# Side-chain substitutions in a minibinder against a Chloroflexota HTH tetR-type domain-containing protein

Target sequence: MKEKKSILSPKERRQRNREEMEHAILEAARQVMREEGVAALNLQEVARRVGVRAPSLYEYFPGKMALYDALFRMGVRLYAQYMNRLTEGTDEFWGRAQAGLENYMRFAQEYPELYQLVQERPVPGFVPSEESMEESRRLLTMTDTIIEKGIERESLALGITVPEARDLFLALMHGLTALHMANEPELPVGSGRFGSLLPAALALFHAAWEPEPSKIDDEQKEKK

Starting binder sequence: DLDKRLDDAWFRLILLAIKYDNTDLQKIGNDLYDAIIDLPDGEKEKAVEKLEKYVEEKEEEFES

The two are predicted to dock like this:
């Protein structure tokens, strides 16, 4: 009730109000992108939804590309959240891989406009800022670390570099997800023509990367 | 930006959890993020400061 007045200075209250408006603008922009398409972002329509005049938006985001960059960072952060939510029984590499595939598709279903912005680059002329790219690159480091732990703990036999394995896994996740979103976006994760292929896709990687002691032994025998 | 600081602290904790194969710490990090992200800004700032200190302590604990 009353302590609120003595806690916030006028400067701090203006900062809080600015941040609240920034969040409202980002949310309105997401709605526009979802309804009209990612590349169809329109600052006048965003302003209308927030209840301000378009020039007021420029005080928060100096131009459409700055707004796309903030949305890109939001998308990267939400993507990171989804990719790092473990599911029941997730304590090994293959459990983490399964959770990753499922959560990637869930991210795309819940935030299709951010998924498209981050993963498909549909906006002509938009180049993410260095800050946004750095946040994206951190996620690659996380994925590399997960694969490295799989090699160390579970003796994965990749046959390619860790970054190449990461990119191959990403390509599979994106391919299934993009096809699912293009054809059956309302169906739940794990169902439909493409979503139901998650277990089969994971099984292909499992077969390719699981250690084969006899094959390793044969190669060592040939060298002797 | 409190949300950026929260994200940075969360990322550090999750990466630490992955490096040391500590799924309990990963779950703790995700639960703390969920508890903090929707707090009013005044309460959020204090919670983010505490999370940042917690992360520093865990980094020292696991990497010392």
């Amino acid at each position: 009730m009353k302590e609120k007045k003595s806690i916030l200075s006028p400067k701090e209250r203006r900062q809080r109000n600015r941040e609240e408006m920034e969040h409202a603008i980002l949310e309105a922009a997401r709605q526009v992108m979802r309804e009209e398409g990612v590349a169809a972002l329109n600052l006048q329509e965003v302003a209308r939804r927030v209840g301000v005049r378009a020039p007021s938006l420029y005080e928060y985001f100096p131009g459409k590309m700055a707004l796309y960059d903030a949305l890109f960072r939001m998308g990267v952060r939400l993507y990171a959240q989804y990719m790092n939510r473990l599911t029941e029984g997730t304590d090994e590499f293959w459990g983490r891989a399964q959770a990753g595939l499922e959560n990637y598709m869930r991210f795309a279903q819940e935030y299709p406009e951010l998924y498209q912005l981050v993963q498909e680059r549909p906006v002509p002329g938009f180049v993410p800022s260095e800050e946004s790219m750095e946040e994206s690159r951190r996620l690659l480091t996380m994925t590399d670390t997960i694969i490295e732990k799989g090699i160390e703990r579970e003796s994965l036999a990749l046959g390619i570099t860790v970054p190449e394995a990461r990119d191959l896994f990403l390509a599979l996740m994106h391919g299934l997800t993009a096809l699912h979103m293009a054809n059956e976006p309302e169906l739940p994760v794990g169902s439909g023509r493409f979503g139901s292929l998650l277990p089969a896709a994971l099984a292909l990687f499992h077969a390719a990367w699981e250690p084969e002691p006899s094959k390793i032994d044969d190669e060592q025998k040939e060298k002797k | 930006d409190l949300d950026k600081r929260l994200d940075d602290a969360w990322f550090r904790l999750i990466l630490l959890a992955i490096k040391y194969d500590n799924t309990d710490l990963q779950k703790i990090g995700n639960d703390l993020y969920d508890a903090i992200i929707d707090l009013p800004d005044g309460e959020k700032e204090k919670a983010v400061e505490k999370l940042e200190k917690y992360v520093e302590e865990k980094e020292e604990e696991f990497e010392s």

All structures and binding effects described here are predicted by computation, and none has been measured in the laboratory.

## Asp3 to Gln, Lys19 to Ala and Tyr33 to Leu

The first candidate changes binder Asp3 to Gln, Lys19 to Ala and Tyr33 to Leu, and scores far below the starting design. The binder shifts on the target. Ala19 lies against target Met142 and Thr145, without the earlier hydrogen bond to Lys149, and Leu33 loses the contact with target Gln81. Gln3 stays peripheral. No single substitution can be blamed, and the starting sequence remains the working design.

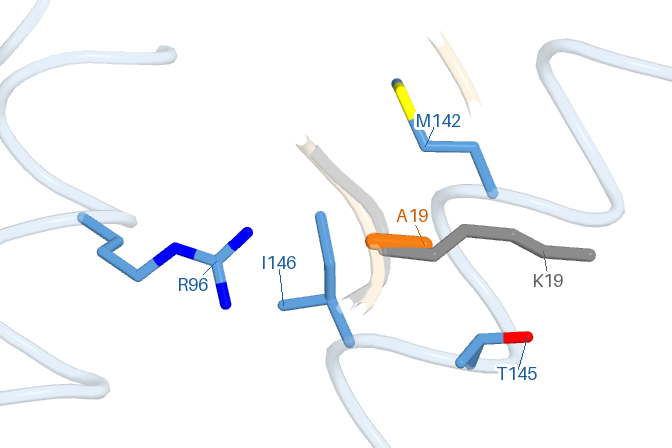
Lys19 to Ala near target Met142 and Thr145, with the old binder overlaid on the new pose, the old side chain in gray, the new in orange and target residues in blue. Dashes in these pictures mark polar contacts in a single prediction; a bond that most other predictions lack is treated as absent in the text.

## Asp8 to Asn

Changing Asp8 to Asn in the binder's first helix is predicted to destabilize the complex. Aspartate forms a salt bridge with target Arg138, which the neutral amide only grazes. Since the two side chains are similar in shape, the charge is probably what matters.

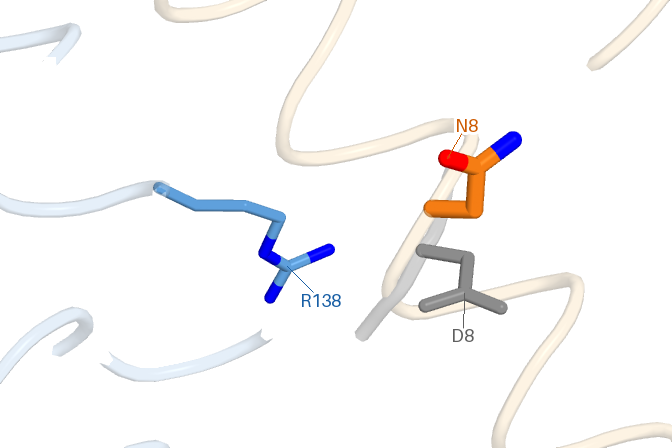
Asp8 to Asn beside target Arg138.

## Phe11 to Glu

With Phe11 changed to Glu, the binder is far less likely to bind, by the model. The phenyl ring rests against target Arg138 and Met142, whereas the candidate cannot be placed reliably. A carboxylate could pair with arginine, but is presumably a poor substitute for a ring beside methionine.

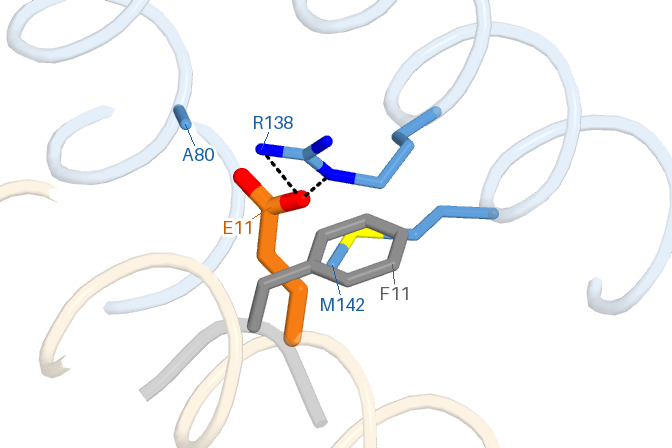
Phe11 to Glu with target Ala80, Arg138 and Met142.

## Lys4 to Arg, Leu15 to Ile and Tyr33 to His

Together, Lys4 to Arg, Leu15 to Ile and Tyr33 to His underperform by a wide margin in silico. Arg4 preserves the salt bridge to target Glu131, but Ile15 trades target Thr145 for Thr141 and Met142, and His33 scarcely reaches target Gln81. Binder Asp7 also loses its salt bridge to target Arg138. Any of these changes could contribute.

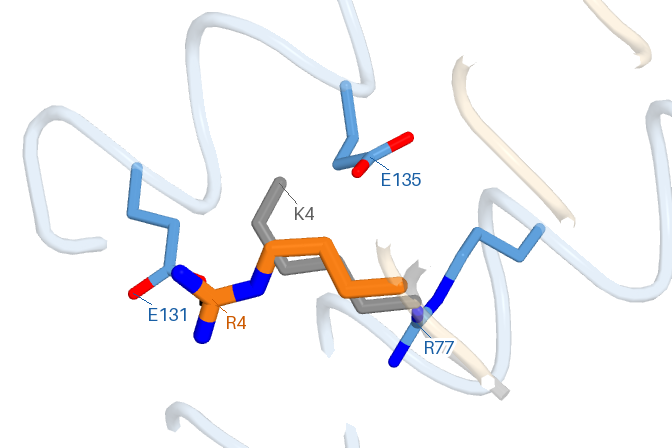
Lys4 to Arg near target Arg77, Glu131 and Glu135.

## Asp1 to Tyr, Trp10 to Tyr and Thr23 to Glu

The candidate combining Asp1 to Tyr, Trp10 to Tyr and Thr23 to Glu comes out far behind in the prediction. Its position on the target is too uncertain to interpret. In the working design, Asp1 hardly participates, Trp10 covers target Ala80, Gln81 and Asn84, and Thr23 meets target Leu86, so disruption at either of the latter sites is plausible.

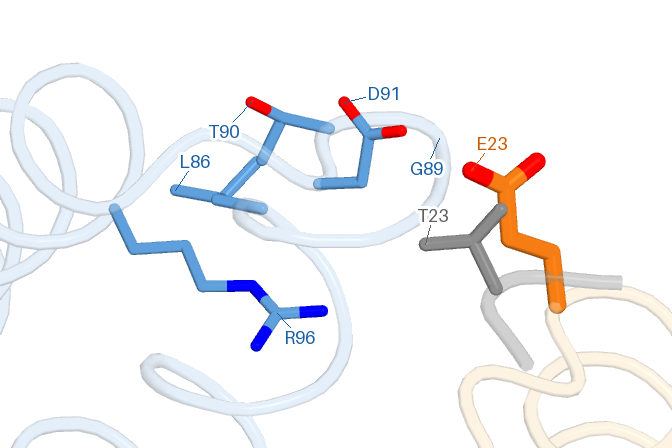
Thr23 to Glu near target Leu86, Asp91 and Arg96.

## Asp1 to Met

Asp1 to Met, at the binder's amino terminus, scores below the working design. Methionine lies against target Glu19 and makes a backbone hydrogen bond to it, where aspartate only brushed past. These added contacts leave the decline unexplained.

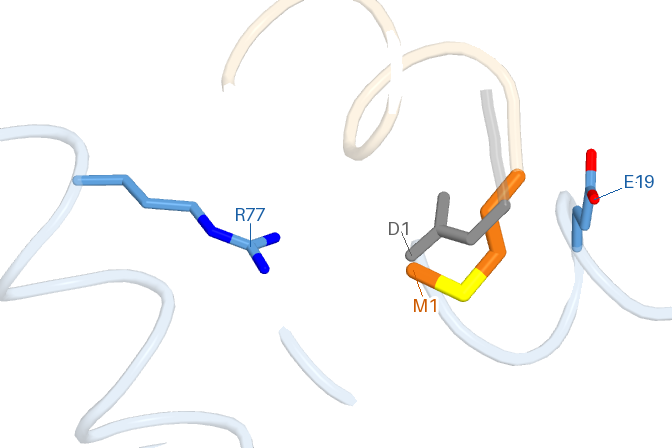
Asp1 to Met with target Glu19 and Arg77.

## Phe11 to Arg, Ile18 to Asn and Gln26 to Leu

Phe11 to Arg, Ile18 to Asn and Gln26 to Leu are jointly predicted to destabilize the complex severely. No dependable binding arrangement emerges. The candidate replaces the nonpolar side chains of Phe11 and Ile18, both against target Met142, and removes the Gln26 amide that hydrogen-bonds to the backbone of target Asn84. Their separate costs cannot be resolved.

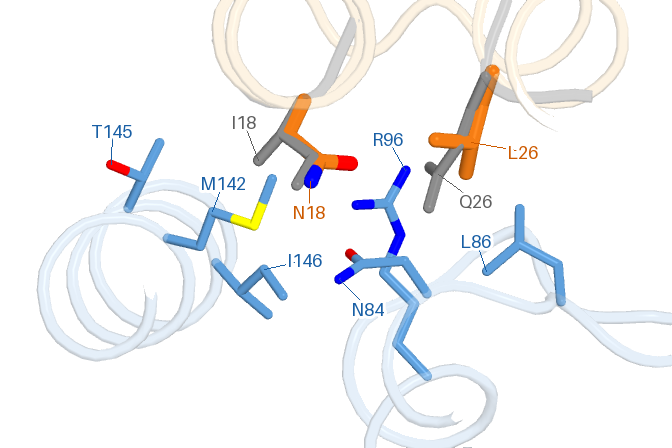
Ile18 to Asn and Gln26 to Leu, overlaid on the earlier pose, with target Asn84, Leu86, Met142 and Ile146.

## Trp10 to Val

Trp10 to Val underperforms the working design in silico. The broad indole spans target Ala80, Gln81 and Asn84, while valine makes only glancing contact with Asn84. Hydrophobicity alone seems insufficient here without the reach of a large side chain.

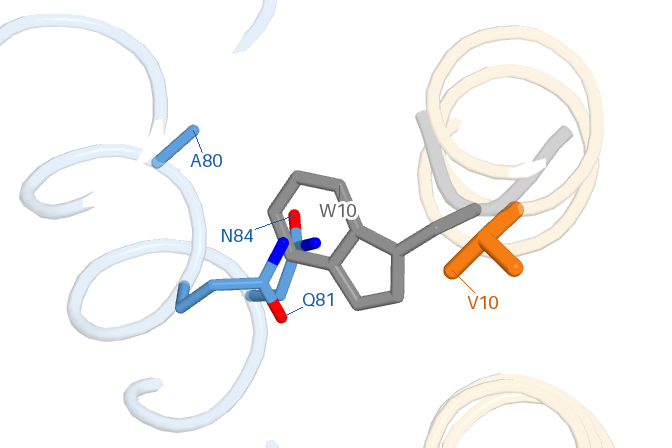
Trp10 to Val opposite target Ala80, Gln81 and Asn84.

## Asp41 to Tyr

Asp41 to Tyr, in the binder's third helix, outperforms the working design in silico. Aspartate touches target Arg16 but places its negative charge close to Glu19. Tyrosine lies along target Gln15, Arg16 and Glu19, probably both relieving repulsion and covering more surface. Binder Phe11 also gains contact with target Leu139. This candidate becomes the working design.

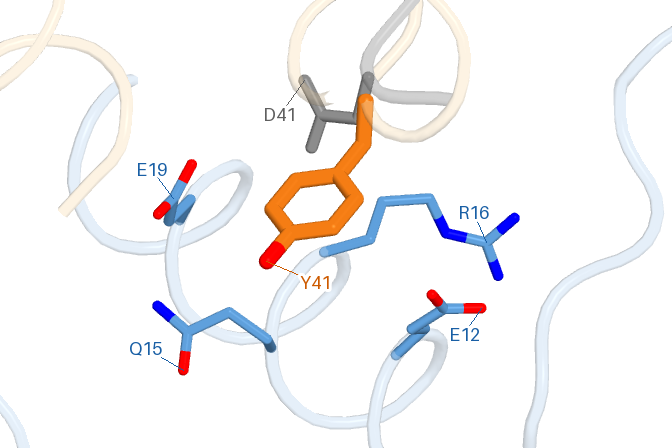
Asp41 to Tyr with target Glu12, Gln15, Arg16 and Glu19.

## Thr23 to Ser

Thr23 to Ser, in the second helix, scores about level with the working design. Threonine now sits against target Asp91, and serine only skims that residue and Leu86. The methyl group appears to contribute little, and threonine is retained.

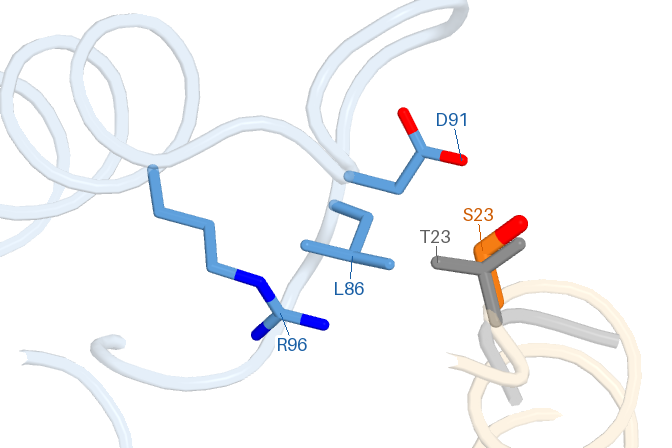
Thr23 to Ser near target Leu86, Asp91 and Arg96.

## Asp7 to Ser, Trp10 to Arg and Asp21 to Tyr

Combining Asp7 to Ser, Trp10 to Arg and Asp21 to Tyr makes the design much less likely to bind, by the model. Ser7 gives up the salt bridge to target Arg138, and Arg10 keeps only Gln81 from the tryptophan's target patch. Tyr21 exchanges salt bridges with target Lys149 and Arg153 for packing, plus hydrogen bonds to Glu152 and the Lys149 backbone. The new interactions apparently fail to offset the combined losses.

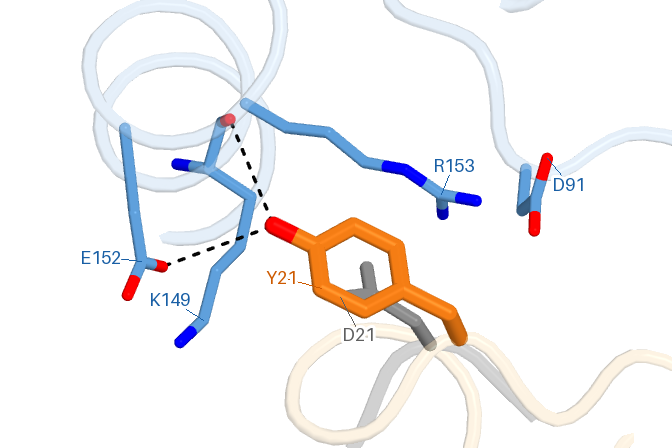
Asp21 to Tyr among target Lys149, Glu152 and Arg153.

## Trp10 to Tyr

On its own, Trp10 to Tyr comes out behind in the prediction. Tyrosine hydrogen-bonds to target Asn84 but no longer covers Ala80 and Gln81. As with valine, the result suggests that the full breadth of the indole matters.

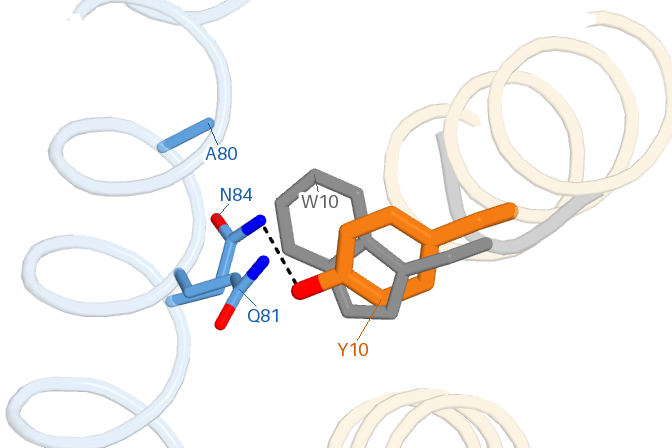
Trp10 to Tyr opposite target Ala80, Gln81 and Asn84.

## Phe11 to Leu

Phe11 to Leu is predicted to destabilize the complex substantially. Leucine retains target Arg138 but loses Leu139 and Met142, and binder Leu15 parts from target Thr145. Since leucine is also nonpolar, the site probably needs the length and flat face of a ring.

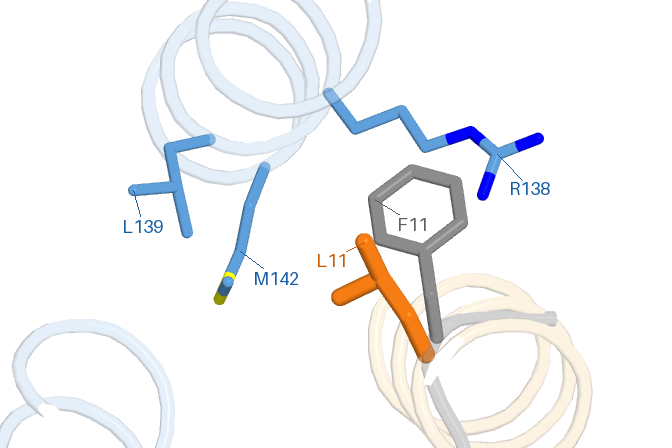
Phe11 to Leu with target Arg138, Leu139 and Met142.

## Thr23 to Leu, Tyr33 to Lys and Asp34 to Ala

Thr23 to Leu, Tyr33 to Lys and Asp34 to Ala, all in the second helix, together score far below the working design. The model finds no convincing placement. The substitutions enlarge the side chain beside target Asp91, remove the ring against Gln81 and eliminate the salt bridge to Arg85. The shift toward positive charge may be unfavorable near that arginine, although no substitution is isolated.

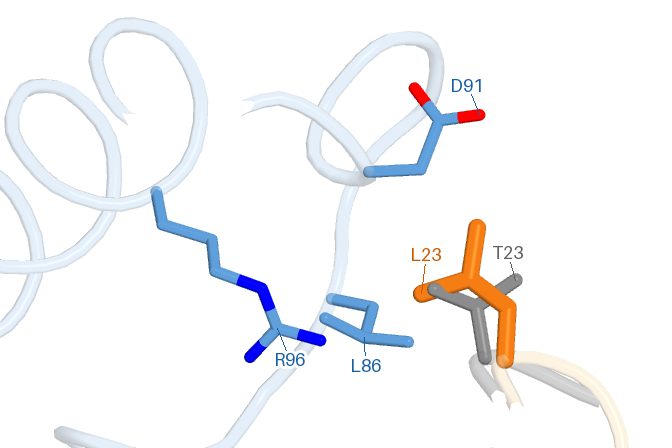
Thr23 to Leu, overlaid on the earlier pose, near target Leu86, Asp91 and Arg96.

## Glu43 to Asn

In silico, Glu43 to Asn underperforms the working design. This third-helix glutamate has no consistent target partner, and asparagine only just reaches target Ser6. Binder Lys4 now lies near the like-charged target Arg77, and binder Phe11 loses target Leu139, so the effect may be indirect.

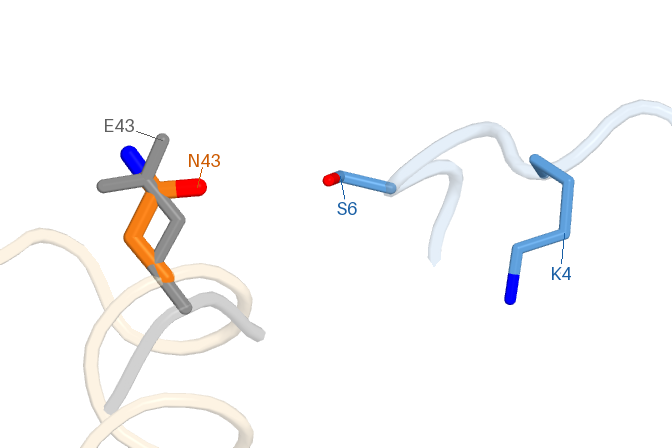
Glu43 to Asn near target Lys4 and Ser6.

## Ile18 to Asp

Ile18 to Asp leaves the binder far less likely to bind, by the model. Isoleucine nestles against target Met142, Thr145 and Ile146, whereas the candidate has no well-defined bound position. Stripping water from a charged group on this largely nonpolar patch is probably too costly.

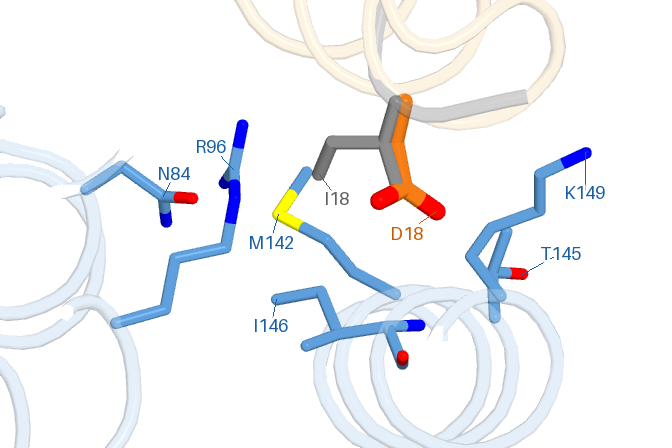
Ile18 to Asp, overlaid on the earlier pose, with target Met142, Thr145 and Ile146.

## Leu2 to Asn, Asp7 to Ser and Phe11 to Tyr

The candidate with Leu2 to Asn, Asp7 to Ser and Phe11 to Tyr comes out ahead in the prediction. Asn2 loses a marginal contact with target Glu19. Ser7 stays against target Arg77, shedding both the salt bridge to Arg138 and the like charge near Glu135. Tyr11 loses target Leu139 but, unlike leucine, keeps Met142 as well as Arg138. Reduced repulsion with a preserved ring may explain the gain, though credit cannot be divided. All three substitutions enter the working design.

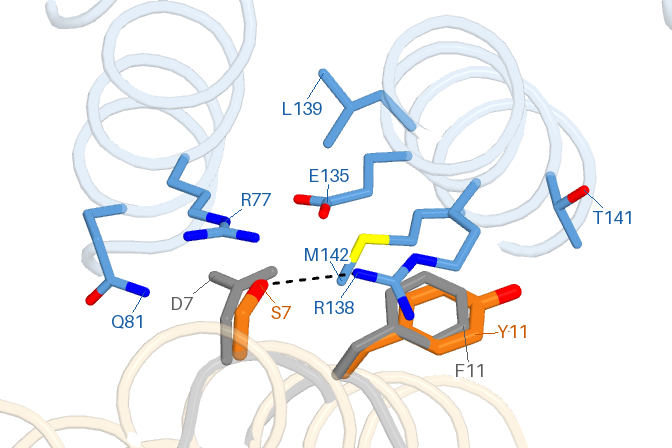
Asp7 to Ser and Phe11 to Tyr with target Arg77, Glu135, Arg138 and Met142.

## Val55 to Ala

Val55 to Ala scores below the working design. Neither side chain at this third-helix position has a lasting target contact, so the interface offers no explanation. The smaller residue may loosen the binder's own packing.

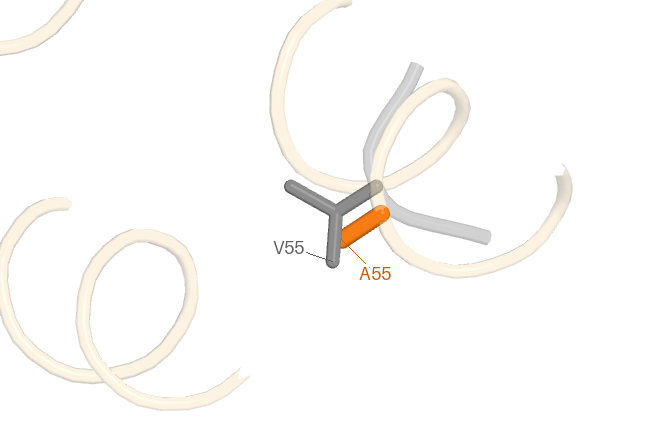
Val55 to Ala, with no target residue close enough to be drawn.

## The resulting design and the target's preferences

The best design carries Leu2 to Asn, Asp7 to Ser, Phe11 to Tyr and Asp41 to Tyr. It far outperforms the starting design in silico, and its interface is predicted with confidence.

Final binder sequence: DNDKRLSDAWYRLILLAIKYDNTDLQKIGNDLYDAIIDLPYGEKEKAVEKLEKYVEEKEEEFES

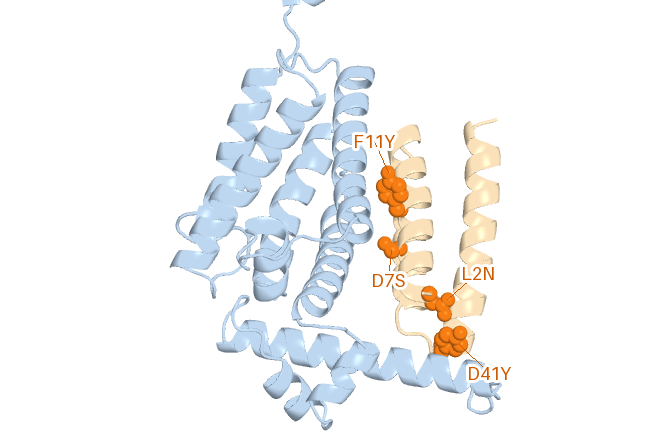
The whole final complex, with the target in pale blue, the binder in pale orange and side chains that differ from the start as orange spheres.

The predictions favor a first helix that presents large or nonpolar side chains around target Met142. Binder position 10 suits tryptophan, which also spans target Ala80, Gln81 and Asn84. Position 11 suits an aromatic ring against target Arg138 and Met142, and position 18 a hydrophobic residue such as isoleucine against target Met142, Thr145 and Ile146. Binder Ile14 and Leu15 complete this surface, though neither is tested alone.

Around that center, the predictions favor an acid at binder position 8 for target Arg138 and tyrosine at position 41 along target Glu12, Gln15, Arg16 and Glu19. Serine is accommodated at positions 7 and 23. The design also retains binder Asp21 with target Arg153, Gln26 and Asn30 with the Asn84 backbone, Tyr33 with Gln81 and Asp34 with Arg85, although their individual importance is unresolved.

The predictions disfavor smaller side chains at binder position 10, loss of the ring at 11, acids at 11 or 18, and neutralizing Asp8. They also caution against treating peripheral positions such as 1, 43 and 55 as free to vary.